Q: The target is a TonB C-terminal domain-containing protein from Capnocytophaga: MFMKNLLFIIALSIISFQDFYAQETSDLASKEKEEKVYDETRPLDSFVLFTSCENVSRKEQEQCFKRNLDRIVETHFKYPEEAAKSKIQGRVNVTFRINTDGSITILDIYTRHKEFEYEARRIFSFIPKLIPARQDGKKVPLTFTYPIIFKL

The starting nanobody, numbered sequentially, is: QVQLVESGGGLVQAGDSLRLSCAASGLDFRKYVMGWFRQAPGREREFVASITYDGSPRYGTDSVKGRFAISRDNAKNTMYLQMNSLKPEDTAVYYCAAKPDRISGLSRMYWGQGTQVTVSS

Structure prediction before any mutation:
């Protein structure tokens, strides 16, 4: 009885796992696509905001966000010591998403020099939790790319 | 309005090939770096490949390098991803993305709606 039930349970579990995984994969991908990608064809109700930008007009929100982000990067920027010694210069492009909970996910950091990647991650760690964008009354994620220039 | 439309996804078996396409409109294609990202269930969206206007490719991980090839046809405003030797781990929604090639500050990325790629064992 136990060995027959064990073999049957294992077979059912394998079949159920494959069906469950396939269905879960499809359902989850659909939900994540709908939730994680806003509709480019419709306007935003409000842009991603720092708290200091909450009361500016919709027209000014993007500039207010850019200005505050630039300030954080500028304030916290430090040239990596090893790169400075070696006279290494370059550009870092940070691709990041502002999630619907206001947190930031870094999706990609493009640079030829690992030292700059580390510094870019460090700088971005100073960005506070943000107010997410809204579209049609719902919080939506937005994705950006930002250049950090390392020039001596 | 910028619009990116992916096509070419589907269900295939391990070892098969697929070619994804992304048709772009509402932008000056010559001024954009085009790219592919993918998102598997329960995972963060990850970079797959990108290509500059002059055709210089970049690939995200070693697991896709050598199997995937990105290309673009600037006359047709279309980018492609040739995916060879597909593995179950490549199962994901694949998103076309565009960012300005020359950026002096914060820039938005544009996204397509995605195309499903499913690779069975």

A: All structures and binding outcomes here come from computation, with none measured in the lab.

Q: Round one is R108H, in the binder's CDR3. The arginine forms a salt bridge with target E40, hydrogen-bonds to Y38 and rests against F144. What happens?

A: The modelled interface deteriorates, and no reliable pose emerges. Histidine is shorter and mostly uncharged, so it probably cannot replace the pairing with E40.

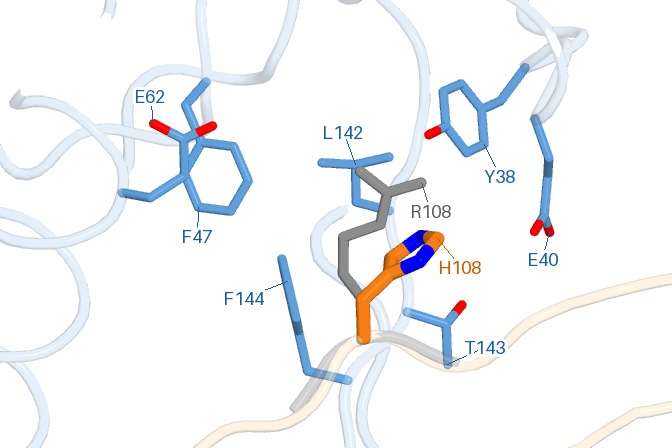
R108H near target Y38, E40 and F144, with the old side chain gray, the new one orange and target residues blue. These views use one predicted model apiece and draw its polar contacts as dashes; the text counts only contacts that most of the models share.

Q: What about R58L+R108W? Besides R108, this replaces a CDR2 arginine that pairs with target D108 and leans on target Y110.

A: The modelled interface deteriorates sharply, leaving the binder's placement uncertain. Removing both charges that face target acids is a likely cause, though their shares cannot be separated.

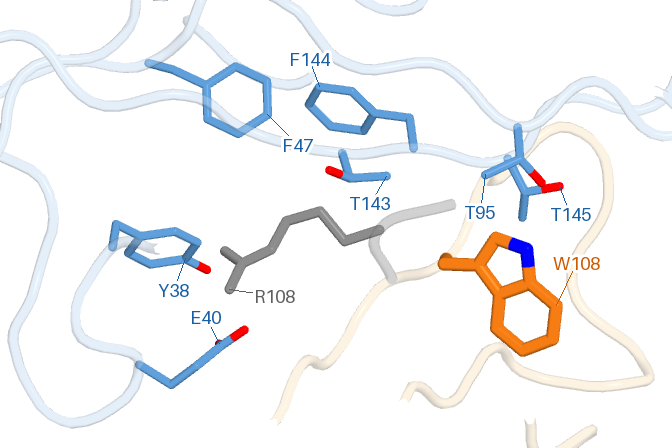
R108W, overlaid on the earlier design's pose, with target Y38, E40 and F144.

Q: K99H changes a CDR3 lysine that lies against target T145. How does it fare?

A: It greatly improves the modelled interface and becomes the working design. Histidine touches the same threonine, so the contacts leave the gain unexplained. Perhaps a compact, mostly neutral ring suits this spot better than a flexible, charged chain.

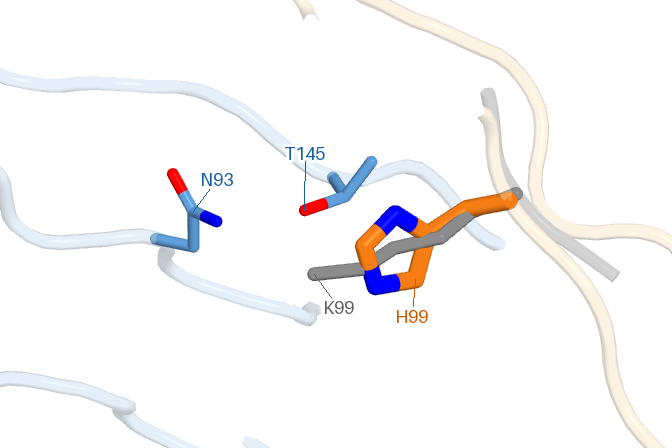
K99H beside target N93 and T145.

Q: S104P alters a CDR3 serine that only grazes target P147. What follows?

A: With proline, the modelled interface deteriorates. The light touch on P147 remains, but binder G42 loses its backbone hydrogen bond to target E32. Proline may restrict the loop in a way that shifts the whole binder.

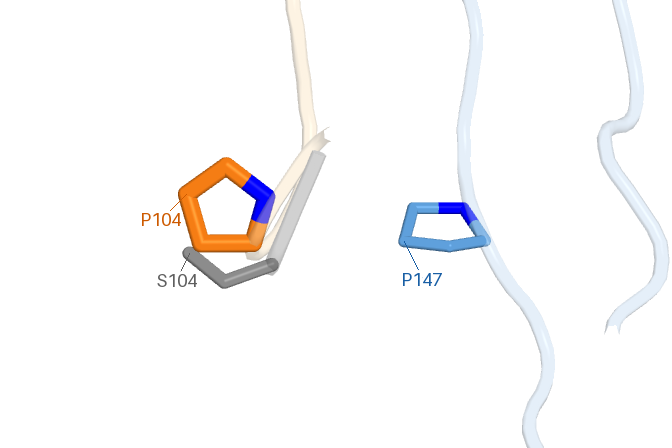
S104P beside target P147.

Q: And S107R, where the CDR3 serine makes a backbone-to-backbone hydrogen bond with target T145?

A: The modelled interface deteriorates, although that bond survives and binder M109 gains contact with T145. The contacts offer no clear cause, but a long side chain may be awkward where the backbones meet.

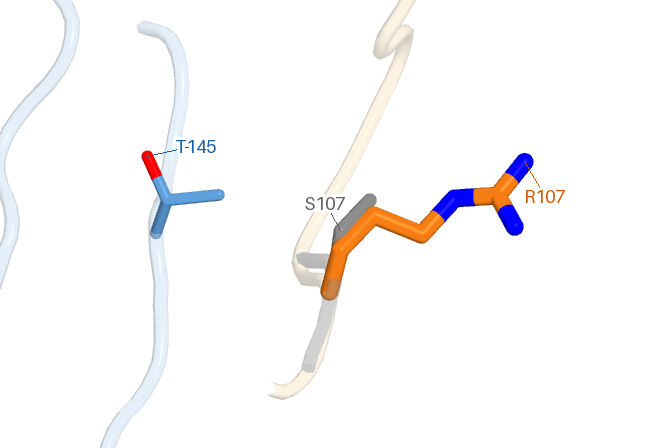
S107R beside target T145.

Q: G105K puts lysine in place of a CDR3 glycine that brushes target K66, T145 and P147. What is the result?

A: This mutation makes the modelled interface deteriorate. The lysine lies against K66, and binder L106 gains contact with target L69. The loop may need glycine's small size or flexibility, and neighbouring positive charges could add a penalty.

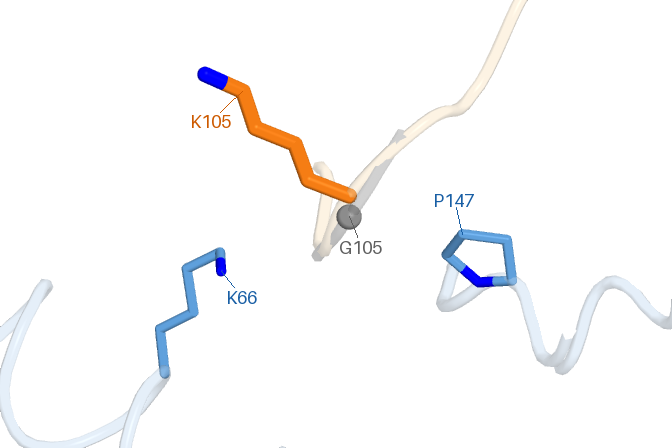
G105K with target K66 and P147.

Q: What does Y110N do? This binder tyrosine, in CDR3, makes only slight contact with target E40.

A: The modelled interface deteriorates. Asparagine still skims E40, while contacts shift elsewhere: binder Q1 leaves target T41, framework F37 and E44 gain partners, and binder R102 approaches the similarly charged target R91. The tyrosine may help position the loop.

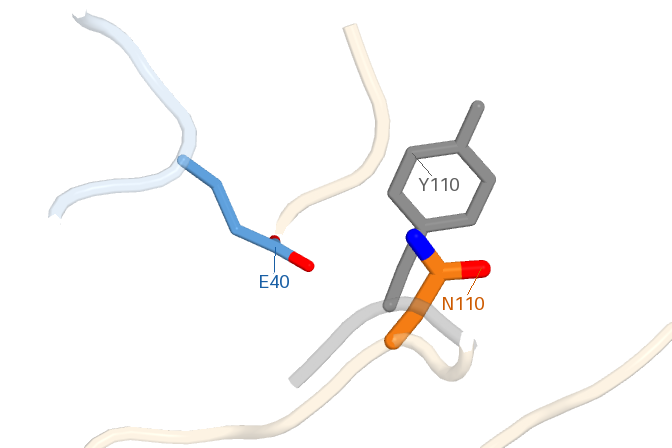
Binder Y110N beside target E40.

Q: R58Q+S107T changes the binder arginine paired with target D108 and the serine bonded to the backbone of target T145. How does that go?

A: A large deterioration of the modelled interface follows, with no dependable pose. Glutamine cannot form the salt bridge, and threonine branches close to the backbone. Either or both could be responsible.

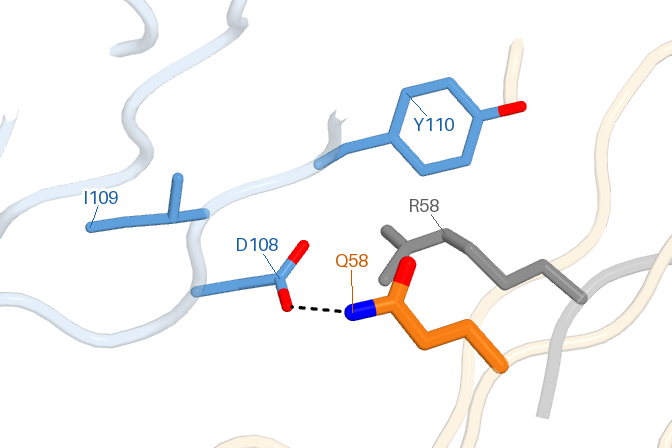
R58Q with target D108, I109 and Y110.

Q: Consider I103Y+M109V, both in CDR3. I103 contacts target T145 and P147, and its backbone bonds to R91. M109 contacts target T95 and T143, pairing with the latter's backbone.

A: The modelled interface improves, and both mutations join K99H in the working design. The backbone bonds persist. Tyrosine adds hydrogen bonds to target N93 and T145, plus contact with Y146. Valine gives up T95 and sits against T143, F144 and T145. Its preference for strand conformations may suit this pairing, but neither mutation can be credited alone.

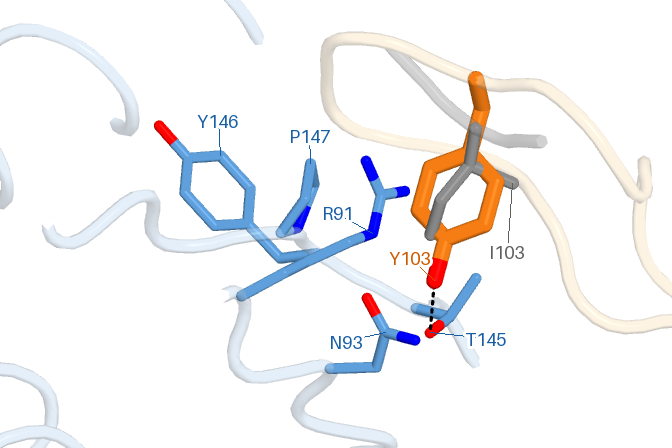
I103Y among target R91, N93, T145, Y146 and P147.

Q: What about G105V+R108F, replacing the binder glycine near target K66 and the arginine paired with target E40?

A: Here the modelled interface deteriorates severely, and no pose can be trusted. Lost charge at 108 and added bulk at 105 are both plausible causes, since earlier single mutations at each position also fared worse.

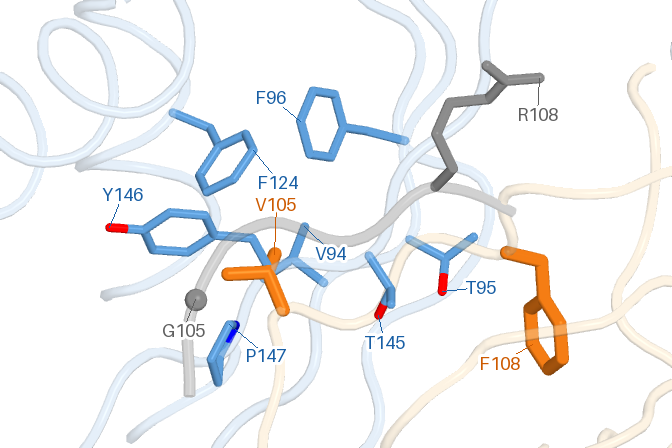
G105V+R108F, overlaid on the earlier design's pose, with target residues including F96, T145, Y146 and P147.

Q: S104E+L106I changes the binder serine skimming target P147 and a CDR3 leucine nestled among target F65, K66, F96, F144 and Y146. Any effect?

A: The modelled interface holds about steady, so neither is kept. Isoleucine reaches the same five residues, suggesting this largely aromatic pocket accepts either hydrophobic shape. Glutamate hardly touches P147, and binder Y103 loses contact with target Y146.

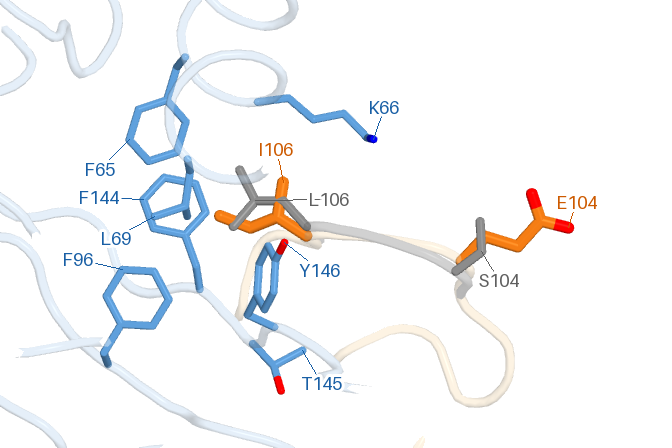
S104E+L106I with target F65, K66, F96, F144 and Y146.

Q: R102K+L106I combines that pocket mutation with one at a CDR3 arginine that has no lasting target contact. What comes of it?

A: The modelled interface is essentially unchanged, as is the working design. Lysine finds no partner, and isoleucine keeps the pocket contacts. Binder Y103 again leaves target Y146, while binder E44 moves away from target E35, a fellow acid. Both substitutions are conservative, which probably explains the tolerance.

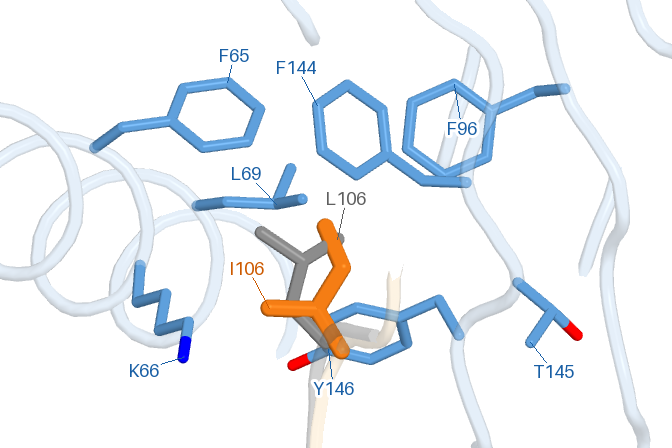
L106I amid target F65, K66, F96, F144 and Y146.

Q: And S107W, at the binder serine whose backbone pairs with target T145?

A: The modelled interface deteriorates markedly. The backbone bond holds and binder Q1 gains one to target T41, but binder E44 and Y103 lose contact with target L107 and Y146, respectively. As with arginine, bulk here may disturb how the binder sits.

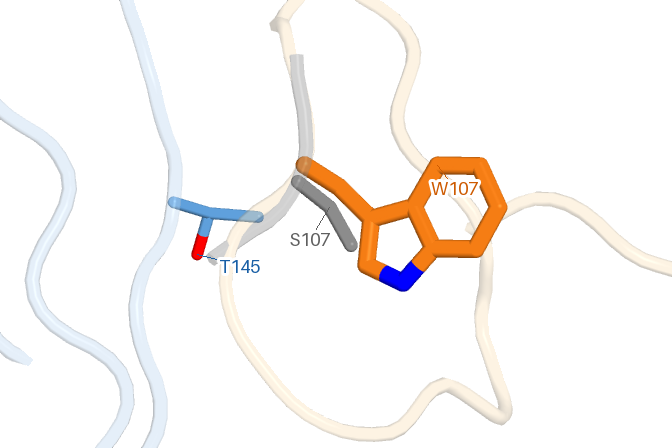
S107W beside target T145.

Q: How about R102K+S104E, at two CDR3 positions with little or no target contact?

A: Little changes in the modelled interface, and the pair is set aside. Lysine stays unengaged, glutamate just grazes target P147, and binder E44 again moves away from target E35. These side chains probably contribute little directly.

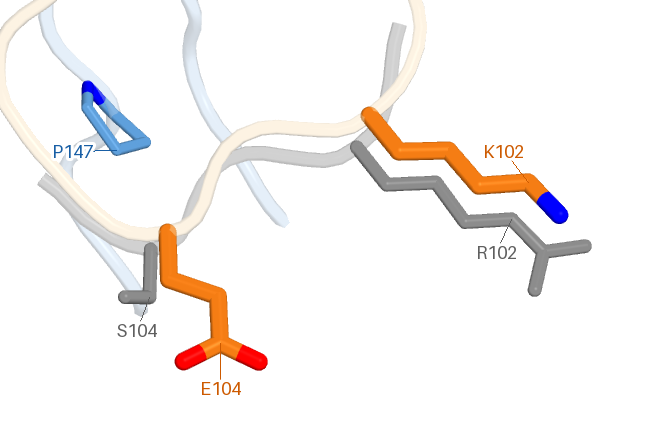
R102K+S104E with target P147.

Q: Y103N replaces the binder tyrosine that hydrogen-bonds to target R91, N93 and T145 and lies along T145 to P147. What happens?

A: The modelled interface stays about level, and the working design keeps tyrosine. Asparagine retains the backbone bond to R91 and the contact with P147, loses the rest, and adds another hydrogen bond to R91. That may compensate, or the earlier gain may owe more to M109V.

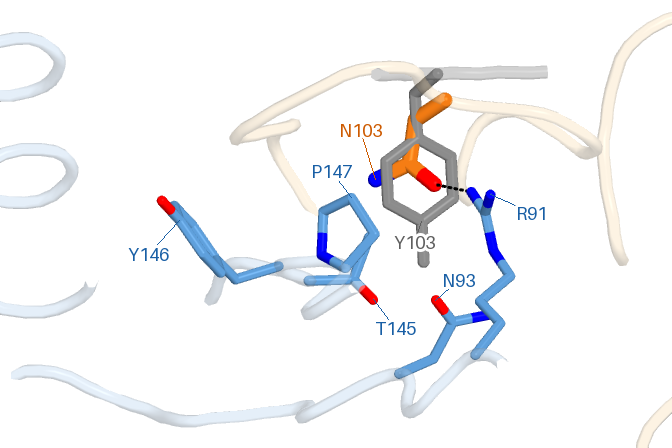
Y103N among target R91, N93, T145, Y146 and P147.

Q: Which design is best overall?

A: K99H+I103Y+M109V has a confidently modelled interface, greatly improved over the start. Its sequence is: QVQLVESGGGLVQAGDSLRLSCAASGLDFRKYVMGWFRQAPGREREFVASITYDGSPRYGTDSVKGRFAISRDNAKNTMYLQMNSLKPEDTAVYYCAAHPDRYSGLSRVYWGQGTQVTVSS

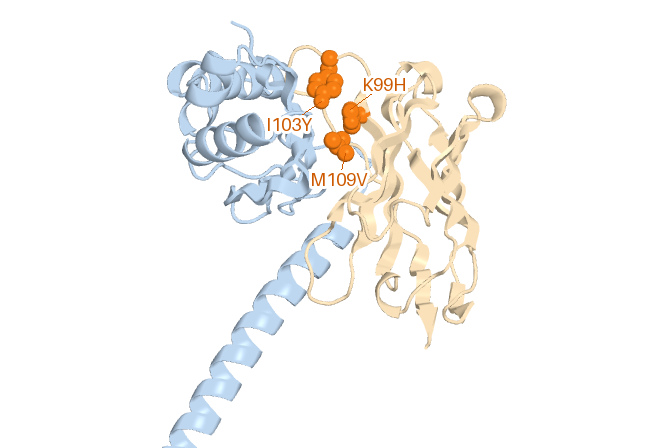
The final complex, with the target pale blue, the binder pale orange and the changed side chains as orange spheres.

Q: What does this target want from a binder?

A: The predictions favor a CDR3 that pairs with the target's strand at T143 and T145, through the backbones of binder residues 109 and 107, and places leucine or isoleucine at 106 in the aromatic pocket. They favor arginine at binder 108, facing target E40, and probably at 58, facing target D108, though 58 is never changed alone.

Elsewhere on the binder, histidine at 99 gives the largest predicted gain, and valine at 109 does well alongside either tyrosine or asparagine at 103. Positions 102 and 104 tolerate lysine and glutamate, respectively. The predictions argue against proline at 104, enlarging G105 or S107, trading binder Y110 for asparagine, and putting aromatic rings in place of R108.